Researcher: The target is an ABM domain-containing protein from Actinomycetes: MTAIRSHHYRVSPEKFDEFSTRRAAVIDAVRAKHPALTATRLARLEDGSYSDVWVWESAEQMGAALADLPNTPEAFAAMSMADGNVALNGTVLQER

The starting nanobody, numbered sequentially along its chain, is: QVQLVESGGGLVQPGGSLRLSCVASGFISAATSINWFRQAPGKEREFVAGVILGTGRTYYADSVKGRFTVSRDDAKNTVYLQMNSLKPEDTGVYYCKRDDLLLGYDLWGQGTQVTVSS

In silico complex, binder last:
């Protein structure tokens, strides 16, 4: 079943372009080892915070990528620029 | 209950050294990083250096590479920032920040003042 990891965080407007570059590097590094990452969607919410949803082919493949995070320095470099991080895993129940 | 307490700041002459400590009590994991930031008066906080606790890998801002070293003492749950060859532009309040990529919680310490002046 398709799985997601939903992040919510804040990034200062002055730092967003650099953050966005670092985020792209994370996606590249993760996909090189974990091709089950099928999509990412970064949205700015109306309060200026961000919703960042990453979509995976399965919960098992997502779990393997999460277990590899300590070996993914790009992820730490990107998230050092963000504050108020909250992350939840989920399962896609419907797509219409 | 993760708490962060910084210490070791002070006044030092250019070229001098200081060692900052960040004591992290409470739960930490392999996906935790401890990051040092600094904030000069009138400026935004900027990243200085950090360590990934699961691997020990360290990261440095270009402005401090070769001068600053991050180390840790796991028995004391402490991360150190050794600052050598200090310059006036290193002046600011130094904060440690705990990030965790799996749990999604971050936490800031209260900060310690570093002043580099002749």
């Amino acid at each position: 079943m398709t799985a997601i990891r939903s992040h919510h965080y804040r990034v200062s407007p002055e730092k967003f372009d650099e953050f966005s570059t670092r985020r792209a590097a994370v996606i590249d590094a993760v996909r090189a080892k974990h091709p089950a990452l099928t999509a990412t969607r970064l949205a700015r919410l109306e309060d200026g915070s961000y919703s960042d949803v990453w979509v995976w082919e399965s919960a098992e493949q997502m779990g393997a990528a999460l277990a590899d995070l300590p070996n993914t320095p790009e992820a730490f470099a990107a998230m050092s620029m963000a504050d108020g991080n909250v992350a939840l895993n989920g399962t896609v129940l419907q797509e219409r | 209950q993760v708490q962060l307490v910084e210490s070791g700041g002070g006044l030092v002459q250019p070229g001098g050294s200081l060692r900052l400590s960040c004591v992290a009590s409470g739960f930490i994991s392999a996906a935790t990083s401890i990051n040092w930031f600094r904030q000069a008066p009138g400026k935004e906080r900027e990243f200085v250096a950090g360590v990934i606790l699961g691997t020990g890998r360290t990261y440095y801002a270009d402005s401090v590479k070769g001068r600053f070293t991050v180390s840790r003492d796991d028995a004391k749950n402490t991360v150190y920032l050794q600052m050598n060859s200090l310059k006036p532009e290193d002046t600011g309040v130094y904060y440690c920040k705990r990030d965790d990529l799996l749990l999604g919680y971050d936490l800031w310490g209260q900060g310690t003042q570093v002043t580099v002046s002749s």

Modeller: All structures and binding effects here are computed estimates, and none has been tested experimentally.

Researcher: What does S33V/Y59N do to the nanobody?

Modeller: Computed binding goes down. The binder's S33 in CDR1 lies against target F76, and its Y59 in CDR2 against target P73. The variant has no reliable placement. Losing a ring beside proline could matter, but the two substitutions cannot be separated.

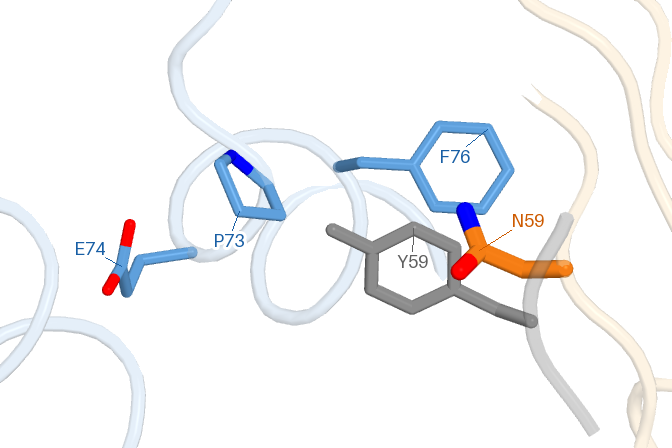
Y59N near target P73, E74 and F76, with the old side chain gray, the new one orange and the target's residues blue. Only one of the repeated predictions is pictured each time, with dashes for its possible hydrogen bonds; the text counts only contacts that most of the models share.

Researcher: And L101Y/D106N, in CDR3?

Modeller: The predicted effect is negative, and the binding geometry becomes uncertain. L101 nestles among target L69, F76 and M79, where tyrosine may be too bulky. D106 hydrogen-bonds to the target's G84 backbone, which uncharged asparagine might do less well.

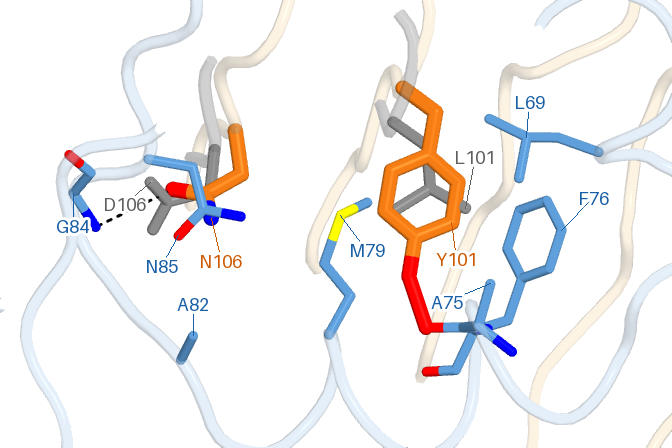
L101Y/D106N with target L69, F76, M79, G84 and N85.

Researcher: What about Y105F alone?

Modeller: The modelled interface improves, making this the best design so far. Either ring only grazes target N85, so local contacts don't explain why removing the hydroxyl helps. Elsewhere, binder A31 gains contact with target L69, while binder G104 loses a backbone hydrogen bond to target V86 but has one to A87.

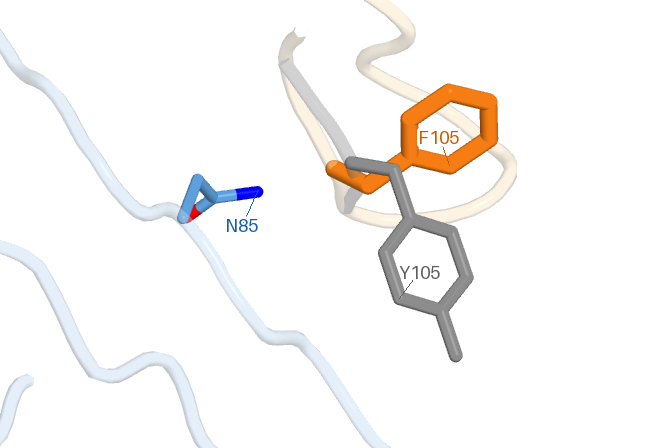
Y105F beside target N85.

Researcher: With F105 carried forward, how does I52R/G104V fare?

Modeller: Computed binding goes down sharply, with no dependable pose. I52 in CDR2 rests on target F76, and arginine brings charge to that nonpolar contact. G104 pairs with the target's strand at A87, where a branched side chain might obstruct the backbone's approach.

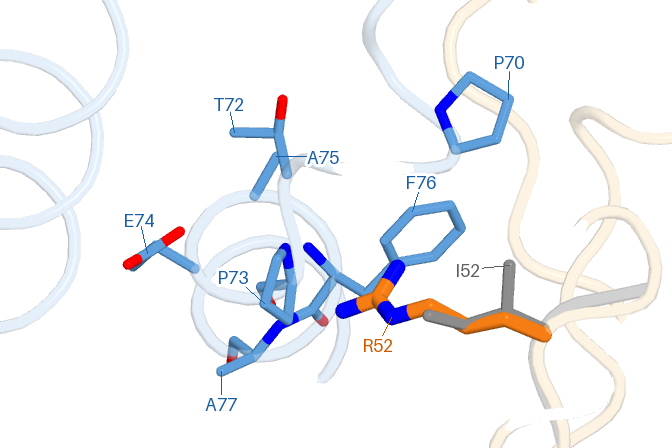
I52R, laid onto the earlier design's pose, near target P70, P73 and F76.

Researcher: What happens with A31V/G104S?

Modeller: The modelled interface deteriorates badly, and the nanobody's position is unresolved. A31 in CDR1 fits against target L69 and P70, and G104 bonds to target A87. Both substitutions enlarge tiny residues, so crowding at either is plausible.

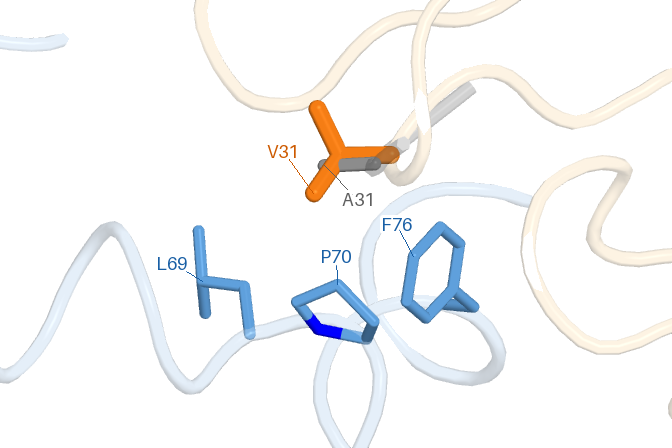
A31V with target L69, P70 and F76.

Researcher: And two aromatics, I52Y/G104Y?

Modeller: The predicted effect is strongly negative. Rings now have to fit where I52 meets target F76 and G104 meets target A87, and no convincing complex emerges. Glycine replacement is common to these three rounds, though never on its own.

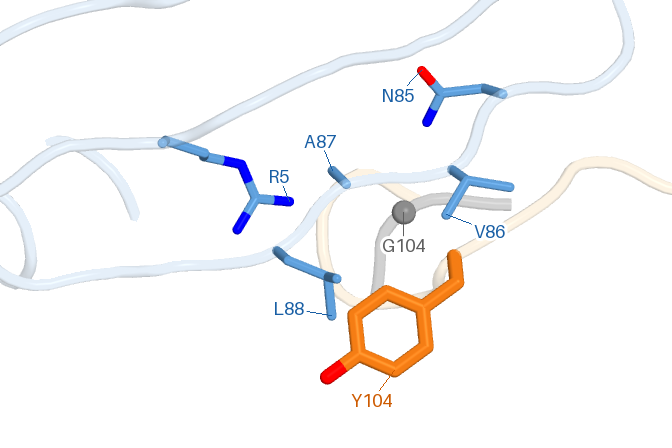
G104Y, laid onto the earlier design's pose, near target R5, V86 and A87.

Researcher: What do the serines in G54S/F105S do?

Modeller: Computed binding goes down. G54 in CDR2 has no stable contact, whereas S54 brushes target P70. S105, like the ring before it, skims target N85. CDR2 gains contacts, including a hydrogen bond from R57 to the target's N71 backbone. However, binder A31, D99 and G104 lose theirs with target P70, M79 and A87, respectively, which may outweigh the gains.

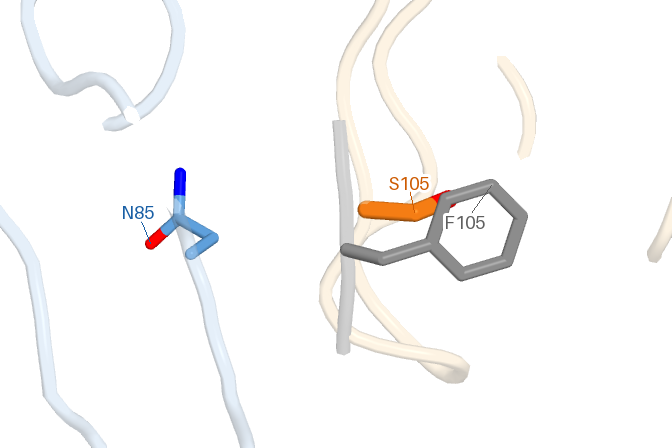
F105S beside target N85.

Researcher: How about A30F, in CDR1?

Modeller: The modelled interface deteriorates severely, leaving no trustworthy pose. Alanine's methyl group sits against target P70. As this is the only substitution, I infer that there is too little room for a phenyl ring.

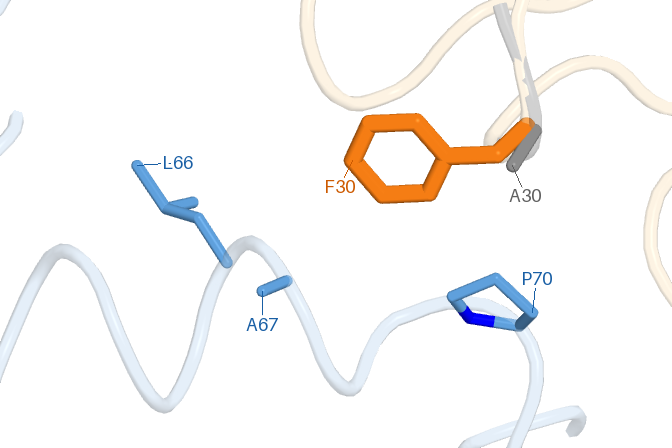
A30F near target L66, A67 and P70.

Researcher: What comes of I52Y/D99W/F105L?

Modeller: The predicted effect is negative. Y52 keeps isoleucine's contact with target F76 and adds P70, W99 meets target M79 as aspartate did, and L105 turns a glancing contact with target N85 into a backbone hydrogen bond. But binder A31 loses target L69 and P70, and binder S33 loses F76, so CDR1 may be displaced. Since Y52 permits a defined complex here, G104Y looks the likelier disruption in I52Y/G104Y.

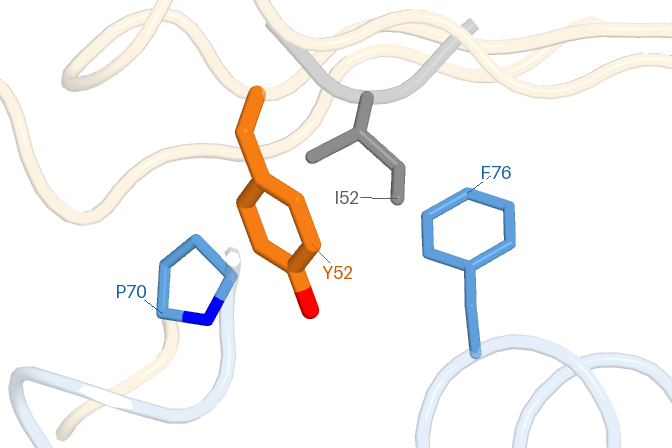
I52Y with target P70 and F76.

Researcher: And T55L/L101I/L103P?

Modeller: Computed binding goes down steeply, and the complex is poorly defined. T55 in CDR2 contacts target P70, L101 fills the patch of target L69, A75, F76 and M79, and L103 lightly touches target R5 and A87. Isoleucine's earlier branch could spoil the fit, or proline could distort CDR3 beside its strand pairing.

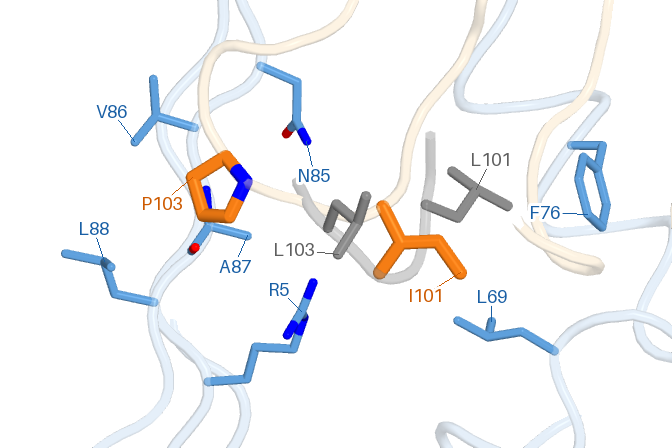
L101I/L103P, laid onto the earlier design's pose, near target R5, L69, F76 and A87.

Researcher: What does T32V do by itself?

Modeller: Computed binding is essentially unchanged, so it is not kept. Threonine and valine have similar shapes, and both make only marginal contact with target F76. Binder G104 regains its backbone bond to target V86, with no evident benefit.

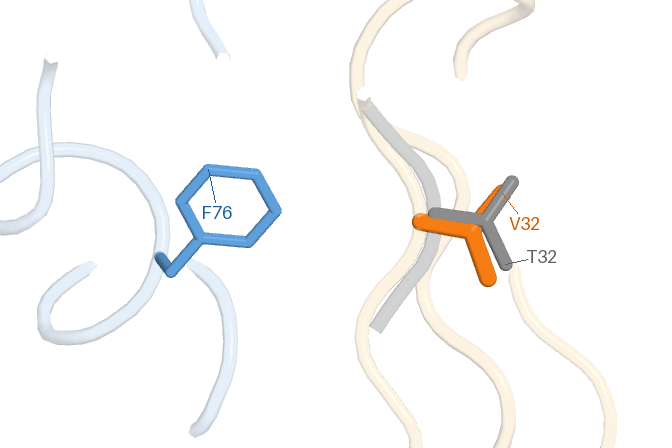
T32V beside target F76.

Researcher: How does A30I/L102F turn out?

Modeller: The predicted effect is heavily negative, with no settled placement. A30 adjoins target P70, while L102 contacts target L66 and hydrogen-bonds through its backbone to target R5. Crowding at position 30 would agree with A30F, though the ring at 102 may contribute.

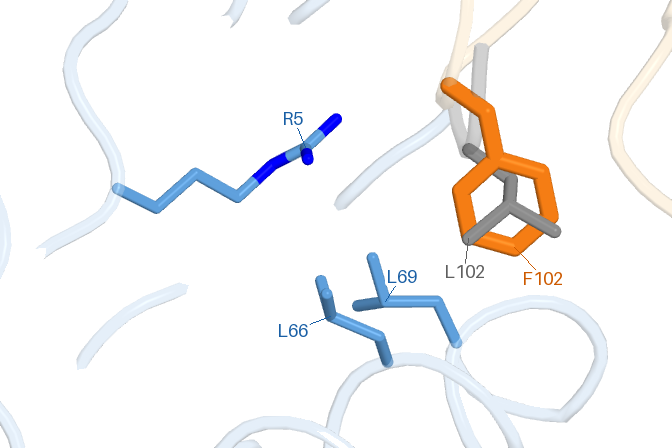
L102F with target R5, L66 and L69.

Researcher: And A31I/T55L/G104L?

Modeller: The modelled interface deteriorates greatly, and the nanobody cannot be placed reliably. Larger hydrophobic groups replace A31 and T55, both against target P70, and G104 at target A87. These sites may lack space, but no single substitution can be blamed.

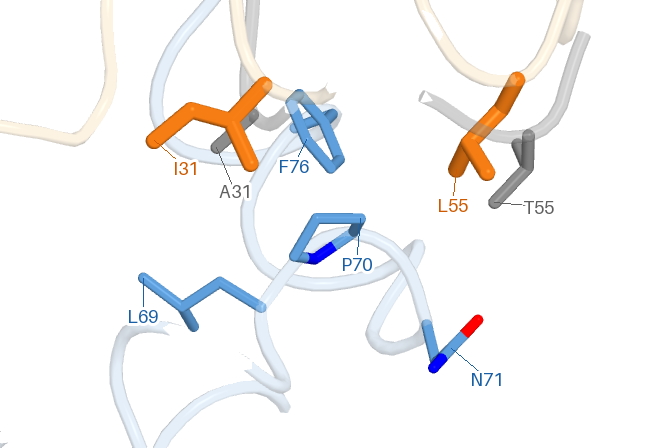
A31I/T55L near target L69, P70, N71 and F76.

Researcher: What about T32V/L103R?

Modeller: Computed binding goes up substantially, and this becomes the best design so far. T32V alone was neutral, which points to L103R. Yet arginine, like leucine, only brushes target R5 and A87, and V32 stays at the edge of target F76. Binder K97 gains hydrogen bonds to the target's M79 and S80 backbones, and the G104 bond to target V86 returns, as with T32V alone. Arginine may suit this peripheral position and help seat CDR3 indirectly.

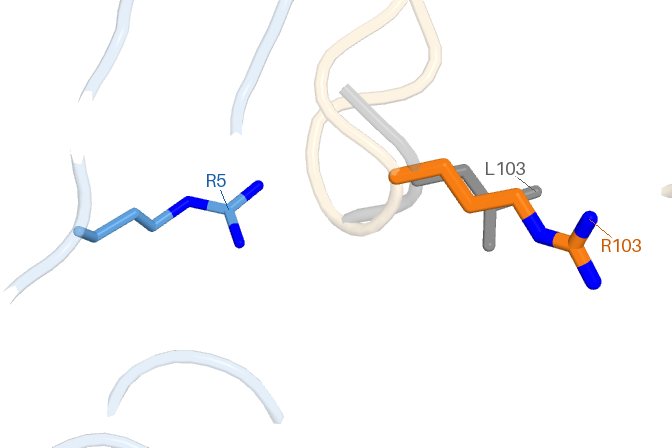
L103R beside target R5.

Researcher: Building on that, what does S29D/Y59F/L102E do?

Modeller: The modelled interface improves, so all three join the best design so far. Position 29 in CDR1 has no lasting contact either way, and F59 grazes target P73 as tyrosine did. E102 gives up leucine's contact with target L66 but keeps the backbone bond to R5, while binder K97 loses its bond to target S80. Glutamate near arginine could be electrostatically favorable, but no salt bridge appears there, and the contacts leave the gain unexplained.

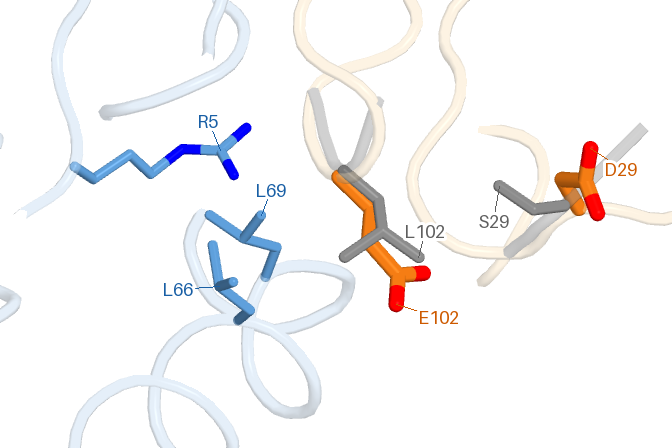
L102E and S29D, with target R5, L66 and L69.

Researcher: And A31L/R103S/G104S on that design?

Modeller: The predicted effect is strongly negative. L31 retains alanine's contacts with target L69 and P70, but S103 moves from target R5 and A87 toward N85 and V86. S104 bonds to the target's N85 backbone, where glycine bonded to V86 and A87. Binder E102 also loses its bond to target R5, and binder D106 its bond to the N85 backbone. CDR3 seems to slip along the strand, and new CDR2 contacts with target P70 do not compensate.

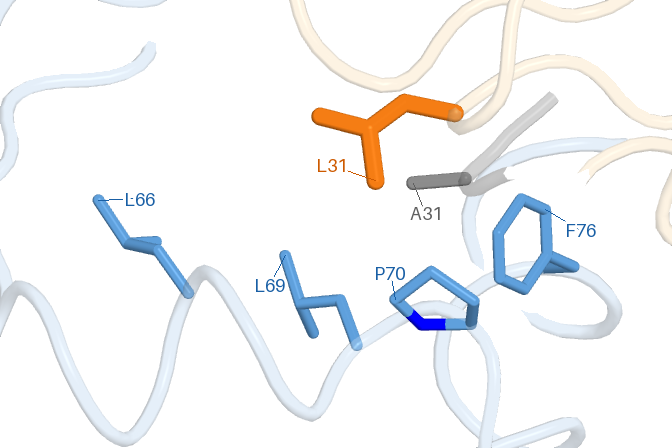
A31L with target L66, L69, P70 and F76.

Researcher: What happens with V32F/F105Y/D106Y?

Modeller: Computed binding goes down markedly, with no credible pose. V32 lightly contacts target F76, and F105 target M79 and N85. D106, despite the like charge of nearby target D83, hydrogen-bonds to target G84 and N85. Tyrosine at 106 probably cannot reproduce that compact network, though the other substitutions may share the blame.

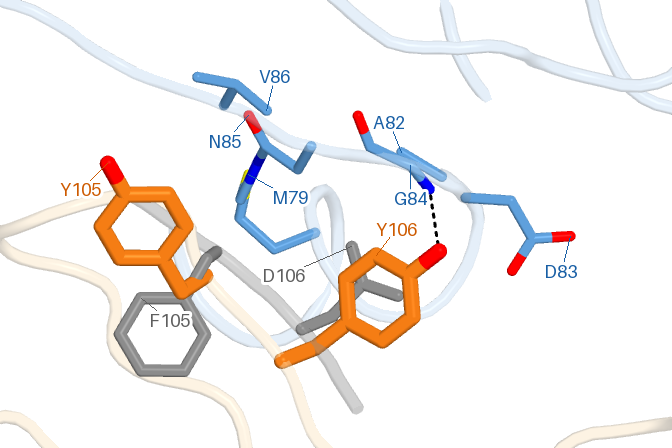
D106Y/F105Y with target M79, D83, G84, N85 and V86.

Researcher: Which design is best overall?

Modeller: The one carrying S29D/T32V/Y59F/L102E/L103R/Y105F, whose predicted binding is far better than the start's and whose interface is modelled with confidence: QVQLVESGGGLVQPGGSLRLSCVASGFIDAAVSINWFRQAPGKEREFVAGVILGTGRTFYADSVKGRFTVSRDDAKNTVYLQMNSLKPEDTGVYYCKRDDLERGFDLWGQGTQVTVSS

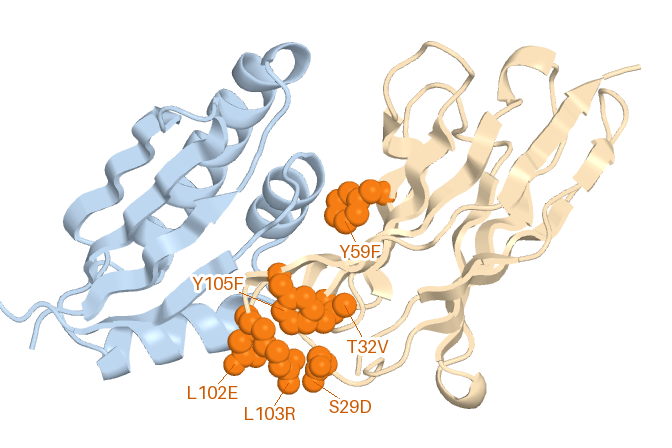
The final complex, with the target pale blue, the binder pale orange and side chains that differ from the start as orange spheres.

Researcher: So what does this target want from a binder?

Modeller: The predictions favor compact side chains against its helical patch. Binder L101 covers target L69, A75, F76 and M79, binder A30, A31 and T55 meet target P70, and binder S33 and I52 flank target F76.

They also favor backbone pairing with its strands, binder L101 and E102 bonding to target R5, and binder G104 to target V86 and A87. Nearby, charged residues hold the target's loop: K97 forms a salt bridge with target D83 and bonds to the M79 and A82 backbones, while D106 bonds to target G84 and N85. Framework W108 also hydrogen-bonds to target D83.

At the binder's periphery, the predictions prefer arginine at 103 and phenylalanine at 105, and accept glutamate at 102. They argue against bulk at 30 and, less directly because those substitutions came in combinations, against enlarging A31 or replacing L101, G104 or D106.